# Fitting a nanobody to ClpS

A phenylalanine on a helix, flanked by a histidine, a tyrosine and several glutamates, marks this site on ClpS, the ATP-dependent Clp protease adapter protein from an unclassified Pseudanabaena. The binder is a 114-residue nanobody. All structures and changes in binding here come from computation, not experiment.

Target sequence: MSTETIERTSTVRKIAPRYRVLLHNDEYNSMEHVVETLMQVVNGLTQPQAVDIMMEAHTNGCALVITCVMEHAEFYCEGLQSKGLTSTIEPES

Starting nanobody: QVQLQESGGGLVQAGGSLRLSCAASGSIPSNIPIGWYRQAPGKQREFVAISNNVRARFAGSVKGRFTISRDNAKNTVYLQMNSLEPEDTAVYYCNVDVNQVAYWGQGTQVTVSA

Predicted complex (target, then binder):
């Protein structure tokens, strides 16, 4: 009978699928509102980054906001939607 | 680079309460979402809750019994667990996702006796 020794003091790490949070262009929200909302919901975005995302969605119809694990992506997406933006998530691969 | 440390687990009788802490250190945005997950023996890890400074979302099985608060000065999130049931017995983990890297704490054991 072997003696079990816990060699890892950190958590069990699993590879989890990552999801893209997308912002879609809409014709109802001002550019200012979009930028402000991105910065409020996705903490860590700078104003230049939020402007770039807004302009990409405006110009190309869709922009990548952030990539993260599923429940975090859902949380971001719900945050953007709660402020009237059009957002979806999709698997990264 | 980023470290998370859960604490506050222990043994409690059914109906009791515990407060778990998730202390974060390293280069972490101040309002980043912090998730809570748990894994019971022989089961897959399951989602429990996620929050930032403004909002929280809970798994249906814990909604109404669990709440979250946050101390930004300490970069610490608290999971208040009330009306605990034996089915809540698990190792509880917190996590963050920073720059596409998921970071997990070591976990803290919660045991609820009948």
């Amino acid at each position: 009978m072997s003696t079990e020794t816990i060699e890892r003091t950190s958590t069990v790490r699993k590879i989890a699928p990552r999801y893209r949070v997308l912002l879609h262009n809409d014709e109802y929200n001002s550019m200012e509102h979009v930028v402000e909302t991105l910065m409020q919901v996705v903490n860590g975005l700078t104003q230049p980054q939020a402007v770039d995302i807004m302009m990409e969605a405006h110009t190309n119809g869709c922009a990548l906001v952030i990539t993260c694990v599923m429940e975090h992506a859902e949380f971001y997406c719900e945050g953007l939607q709660s402020k009237g933006l059009t957002s979806t998530i999709e698997p990264e691969s | 680079q980023v470290q998370l440390q859960e604490s506050g687990g222990g043994l409690v009788q059914a109906g009791g309460s515990l407060r778990l802490s998730c202390a974060a250190s390293g280069s972490i945005p101040s309002n980043i979402p912090i998730g809570w997950y748990r894994q019971a023996p022989g089961k897959q890890r399951e989602f429990v809750a996620i929050s930032n400074n403004v909002r929280a979302r809970f798994a249906g099985s814990v909604k109404g019994r669990f709440t979250i608060s946050r101390d930004n000065a300490k970069n610490t999130v608290y999971l208040q667990m009330n009306s605990l049931e034996p089915e809540d017995t698990a190792v509880y983990y917190c996590n963050v996702d920073v720059n596409q890297v998921a970071y997990w704490g070591q976990g803290t054991q919660v045991t609820v006796s009948a």

Numbering runs sequentially along each chain, without an antibody scheme. The nanobody's first two binding loops, CDR1 and CDR2, meet the helix bearing the target's Phe75, while CDR3 lies by the target's Arg18 and Val69. Each mutant is built from, and compared with, the working design, meaning the best so far.

## The Phe75 helix and the CDR3 edge

Consider valine in place of Pro33 and isoleucine in place of Asn52. Do they raise, lower or preserve predicted binding? They lower it sharply. In the starting design, both original residues rest against the target's Phe75, and Pro33 also meets Tyr76. The mutant has no reliable modelled placement, so the contacts cannot say which edit is responsible.

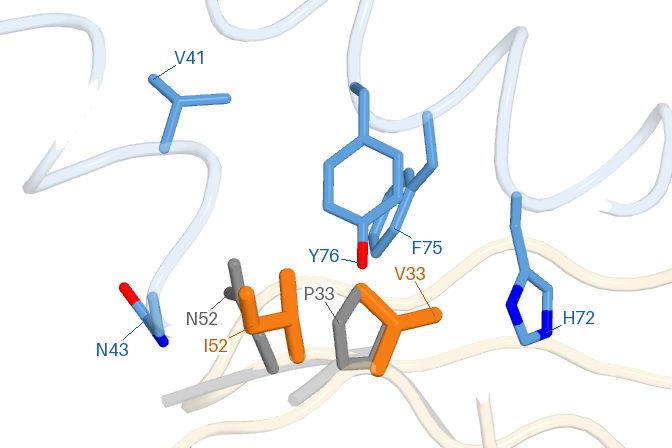
Valine in place of Pro33 and isoleucine in place of Asn52 near the target's Phe75 and Tyr76, with old side chains gray, new ones orange and target residues blue. Here and below, any dashes link polar atoms that lie close in one sampled model; a bond that most other predictions lack is treated as absent in the text.

If we swap in glycine in place of Ser30 and leucine in place of Ala102, does the binder hold on any differently? Yes, it is predicted to hold on better. Position 30 gives up only a faint touch on the target's Asn43. In CDR3, alanine hardly reaches the target's Val69, whereas leucine settles against it as the binder shifts. That hydrophobic contact is the likelier source of the gain, and both edits enter the working design.

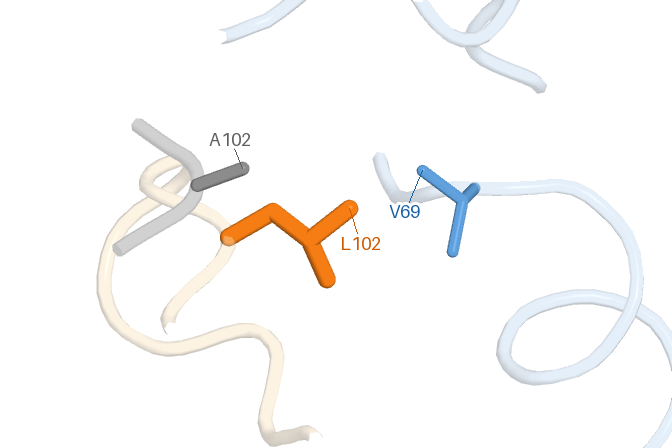
Leucine in place of Ala102, beside the target's Val69.

In the model, do leucine in place of Pro33 and threonine in place of Arg57 tighten or loosen the complex? They loosen it greatly. Leucine keeps proline's partners and adds the target's His72, but threonine, short and neutral, loses arginine's salt bridges to the target's Glu74 and Glu78. The binder also moves, pulling its Asp97 off the target's Cys68 and Val69. Lost charge pairing and an altered CDR1 shape could both contribute.

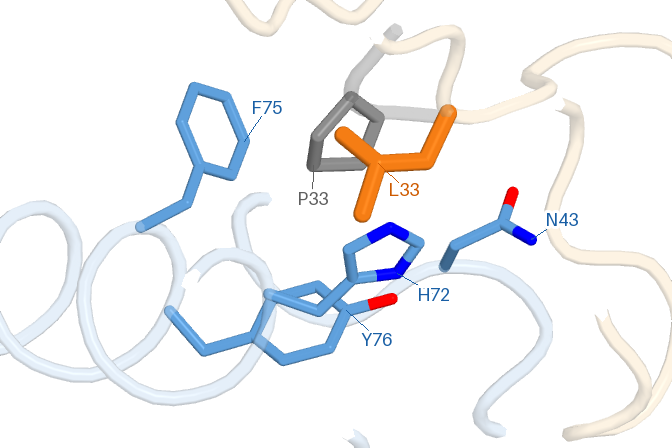
Leucine in place of Pro33, with the target's His72, Phe75 and Tyr76.

With leucine in place of Ile28, serine in place of Gly30 and glutamate in place of Gln100, does the binder bind more or less avidly? More avidly, the prediction suggests. Position 28 makes no lasting contact either way, and the restored serine just brushes the target's Asn43. Glutamine's hydrogen bond to the target's Arg18 becomes a salt bridge, so matching that positive charge plausibly explains the gain. All three edits carry forward.

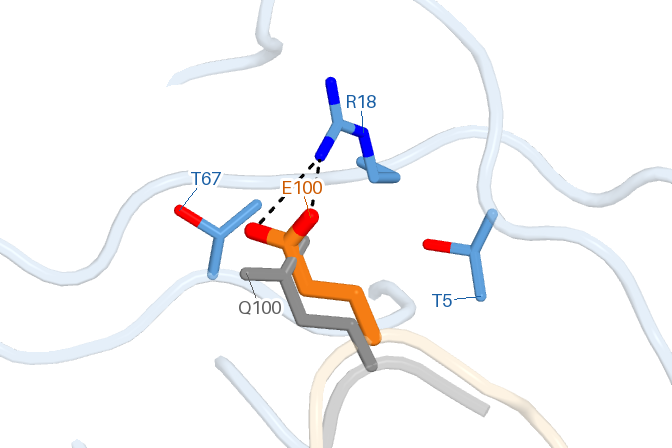
Glutamate in place of Gln100, near the target's Arg18 and Thr67.

Are valine in place of Ser51 and phenylalanine in place of Leu102 likely to strengthen binding? No, they are predicted to weaken it. Position 51 only grazes the target's Phe75 either way. Phenylalanine still meets the target's Val69 but loses leucine's contact with Glu7 and its backbone hydrogen bond to Arg8. The ring may fit poorly beside that strand, and a new salt bridge from the binder's Arg55 to the target's Glu78 does not make up the difference.

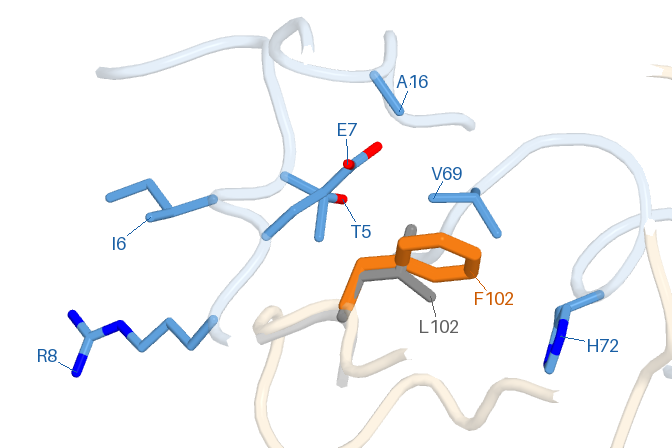
Phenylalanine in place of Leu102, with the target's Glu7, Arg8 and Val69.

Is a mutant with arginine in place of Ile50, alanine in place of Ser51 and asparagine in place of Asp97 an improvement on the working design? No, it is a long step backward in predicted binding. Ile50 normally lies against the target's His72 and Phe75, and Asp97 hydrogen-bonds to the backbone of the target's Val69. Putting a charge against those rings may be costly, but the model finds no convincing arrangement to inspect.

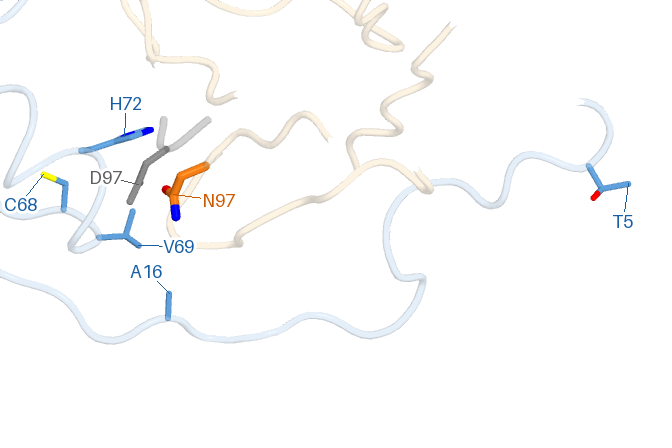
Asparagine in place of Asp97, near the target's Cys68, Val69 and His72.

## The loop around the target's Asn43

Consider leucine in place of Ile32 and glutamate in place of Val54. Do they raise, lower or preserve predicted binding? They raise it. Leucine rests on the target's Asn43, which isoleucine scarcely reaches, and glutamate gives a previously idle CDR2 position a hydrogen bond to the target's Gln40. The binder's Asn31 also gains hydrogen bonds to the backbone of the target's Met39 and Val42. The pair seems to seat the binder more closely here, and both join the working design.

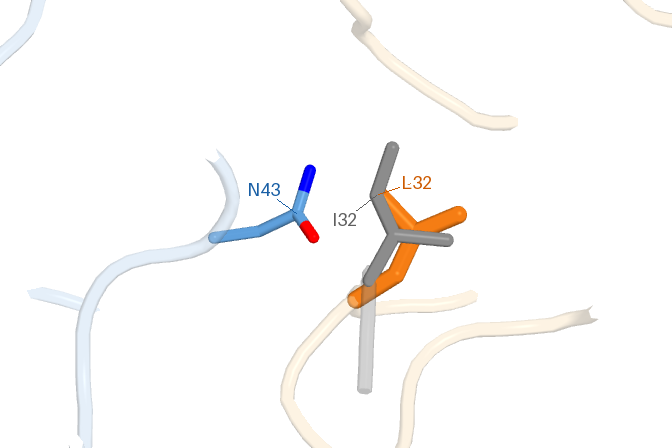
Leucine in place of Ile32, beside the target's Asn43.

If we swap in methionine in place of Asn31, serine in place of Leu32 and tryptophan in place of Ser51, does the hold change? Yes, the modelled binder loses much of its grip. Methionine lacks the amide with which Asn31 bonds to the backbone of the target's Met39, Gln40 and Val42, a likely cost. Serine trades leucine's packing for a hydrogen bond to the target's Asn43, and tryptophan still only skims Phe75. The binder's Glu54 also lets go of the target's Gln40.

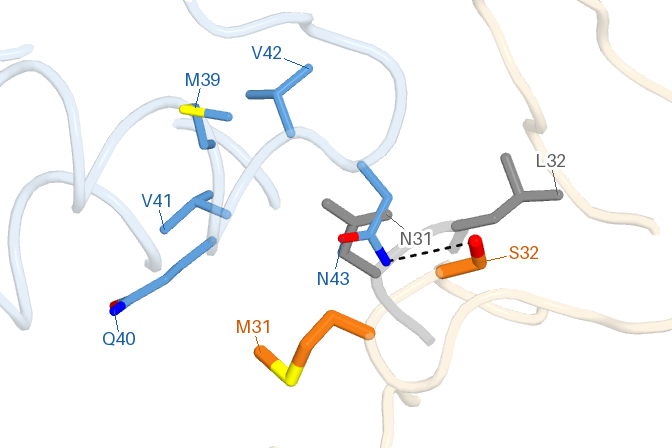
Methionine in place of Asn31 and serine in place of Leu32, along the target's Met39 to Asn43.

In the model, do tryptophan in place of Leu32 and glutamine in place of Glu54 tighten or loosen the complex? They loosen it. Tryptophan covers the target's Gly44 as well as Asn43, but the binder shifts and its Asn31 loses its bonds to the target backbone. Glutamine does not keep the link to the target's Gln40. The large ring may win contact at the expense of its neighbor's alignment.

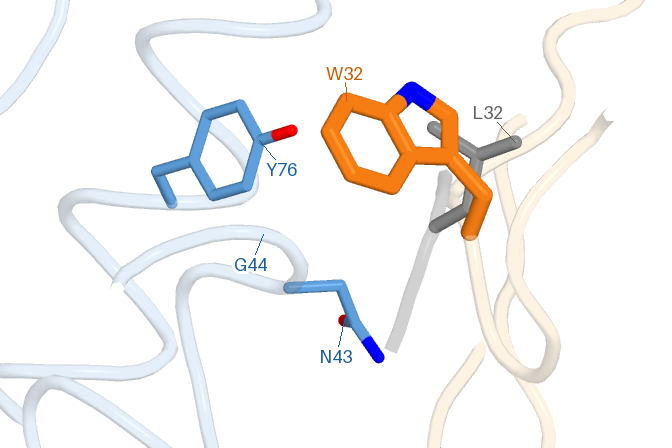
Tryptophan in place of Leu32, with the target's Asn43 and Gly44.

With phenylalanine in place of Leu32 and proline in place of Glu100, does the binder bind more or less avidly? Less avidly, by prediction. Phenylalanine stays on the target's Asn43, yet the binder moves again and its Asn31 exchanges its earlier hydrogen bonds for one to Asn43. Proline cannot form a salt bridge with the target's Arg18, though the binder's Asn99 picks up a hydrogen bond there. Either edit could account for the decline.

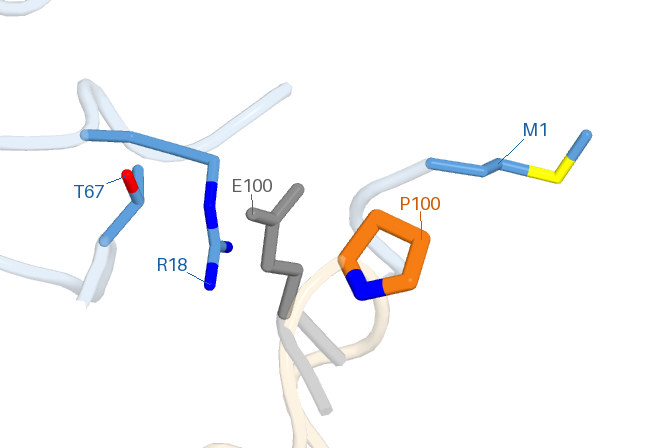
Proline in place of Glu100, near the target's Arg18 and Thr67.

Are tyrosine in place of Leu32 and phenylalanine in place of Asn52 likely to strengthen binding? No, they are expected to weaken it severely. Tyrosine hardly meets the target's Asn43, while phenylalanine reaches beyond Phe75 to Val41, Val42 and Asn43. The binder repositions and makes some new contacts, but its Asn31 once more loses its bonds to the target backbone. The added bulk probably displaces CDR1.

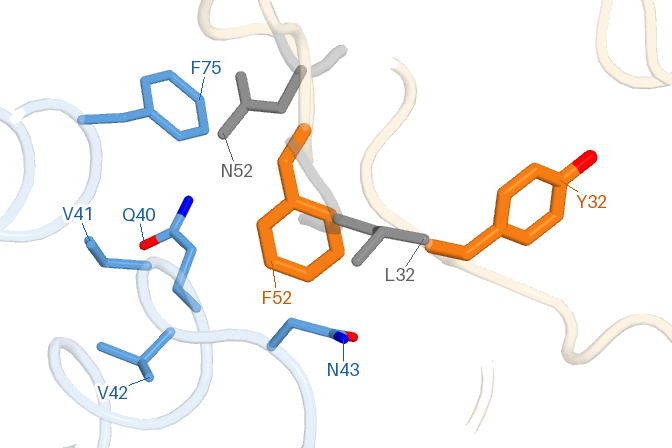
Tyrosine in place of Leu32 and phenylalanine in place of Asn52, with the target's Val41, Val42, Asn43 and Phe75.

## Polar contacts across the three binding loops

Is a mutant with glycine in place of Ser30 and glutamate in place of Asp97 an improvement? No, its predicted binding is on par, and the working design stays. Position 30 has no lasting contact in either form. Glutamate keeps aspartate's contacts with the target's Cys68 and Val69, leaves His72 and forms a salt bridge with Arg18. Since the binder's Glu100 already pairs with that arginine, a second acid may add little.

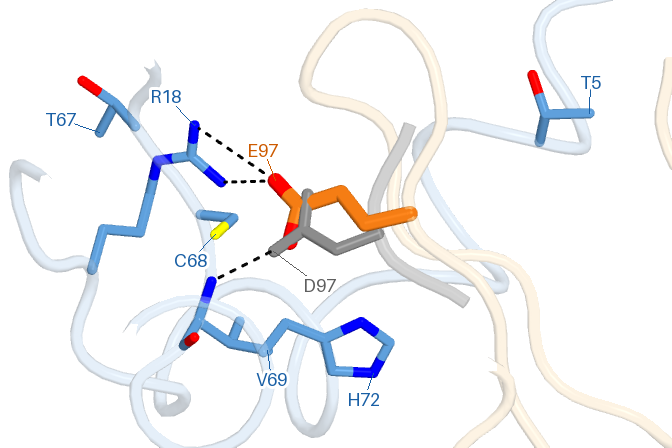
Glutamate in place of Asp97, with the target's Arg18, Cys68, Val69 and His72.

Consider leucine in place of Asn31 and arginine in place of Ile50. Do they raise, lower or preserve predicted binding? They lower it steeply. Leucine lies against the target's Gln40 and Asn43 but cannot supply asparagine's hydrogen bonds. Arginine leaves the target's His72 and bonds to the backbone of Glu71, while the binder's framework residues Tyr37 and Phe47 lose that glutamate. Both edits appear to disrupt established contacts.

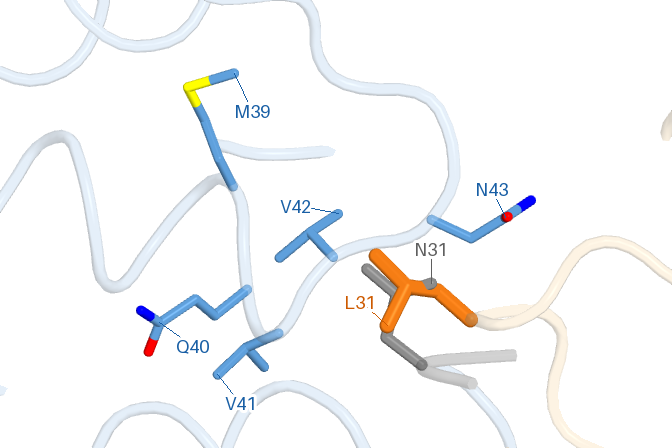
Leucine in place of Asn31, along the target's Met39 to Asn43.

If we swap in arginine in place of Asn52, lysine in place of Arg55 and threonine in place of Asn95, does the hold change? Yes, it is predicted to be far weaker. In the working design, Asn52 and Arg55 lean on the target's Phe75, Arg55 bonds to its backbone, and Asn95 bonds to the target's His72. The mutant cannot be placed with confidence, leaving the cause unresolved.

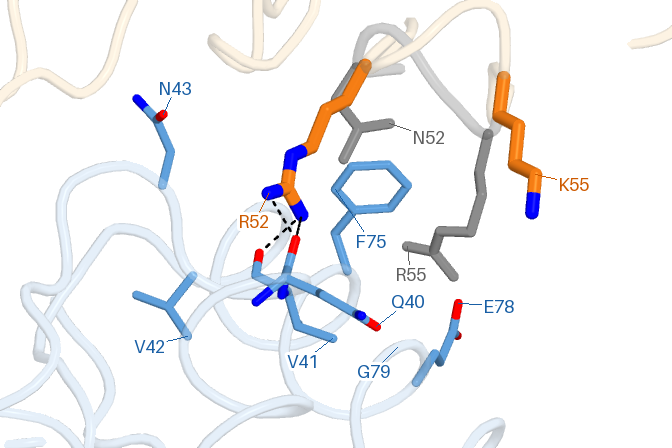
Arginine in place of Asn52 and lysine in place of Arg55, near the target's Phe75 and Glu78.

In the model, do phenylalanine in place of Arg55 and isoleucine in place of Leu102 tighten or loosen the complex? They loosen it considerably. Isoleucine preserves leucine's contacts, including backbone bonds to the target's Ile6 and Arg8, and adds Thr5. Phenylalanine still touches the target's Phe75 but cannot bond to its backbone, and the binder's Glu54 loses the target's Gln40. That makes position 55 the stronger suspect.

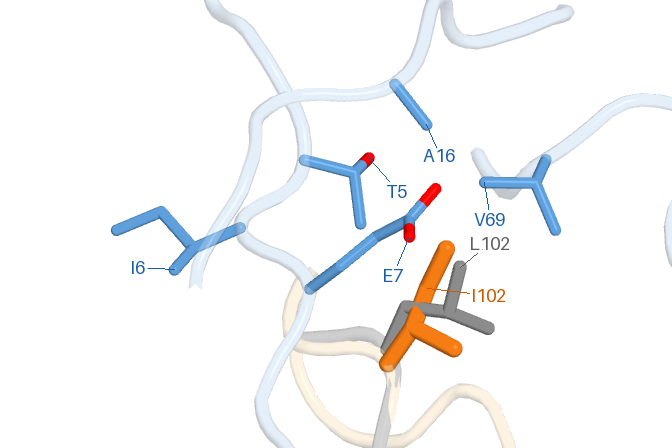
Isoleucine in place of Leu102, with the target's Thr5, Ile6, Glu7 and Val69.

With tyrosine in place of Asn31 and threonine in place of Tyr103, does the binder bind more or less avidly? Much less avidly, according to the prediction. Position 103 loses only a glancing touch on the target's Arg8. The new tyrosine rests on the target's Gln40 without asparagine's bonds to the backbone, and the binder shifts. As with methionine and leucine at this position, the missing amide is a plausible cause.

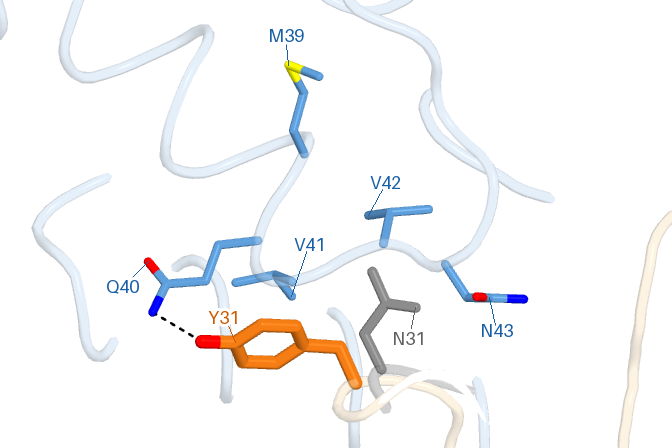
Tyrosine in place of Asn31, along the target's Met39 to Asn43.

## The whole interface

The best design has leucine in place of Ile28, Ile32 and Ala102, and glutamate in place of Val54 and Gln100. It is predicted to bind far better than the starting nanobody, with a confidently modelled interface.

Final sequence: QVQLQESGGGLVQAGGSLRLSCAASGSLPSNLPIGWYRQAPGKQREFVAISNNERARFAGSVKGRFTISRDNAKNTVYLQMNSLEPEDTAVYYCNVDVNEVLYWGQGTQVTVSA

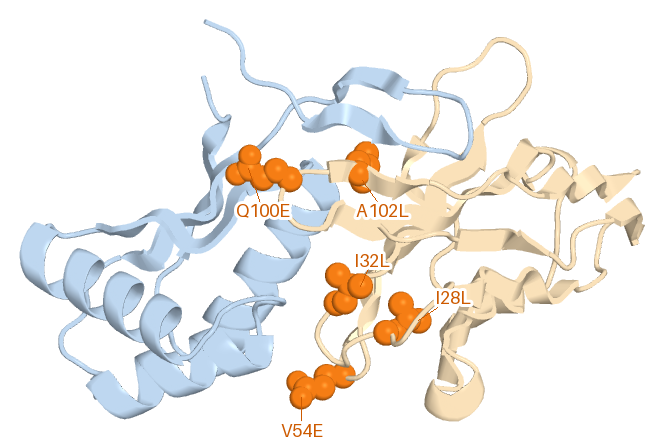
The whole final complex, with the target pale blue, the binder pale orange and side chains that differ from the start as orange spheres.

Around the target's Phe75, the predictions favor keeping the binder's compact Pro33 and Asn52, hydrophobic Ile50 and hydrogen-bonding Arg55. Nearby, the binder's Arg57 pairs with the target's Glu74 and Glu78, while its Tyr37 and Asn95 bond to the target's Glu71 and His72 respectively.

Along the target's Met39 to Asn43, they favor a small amide at binder position 31 for the backbone, leucine at 32 for Asn43 and glutamate at 54 for Gln40. In CDR3, they favor an acid at 100 facing the target's Arg18, either aspartate or glutamate at 97, and leucine at 102 against the target's Val69, with its backbone paired to the strand from Ile6 to Arg8.

They argue against aromatic rings at binder positions 32 and 102, arginine at 50, and trading the hydrogen bonds of Asn31 or Arg55 for hydrophobic bulk. Because every mutant combines edits, each single-position preference remains an inference.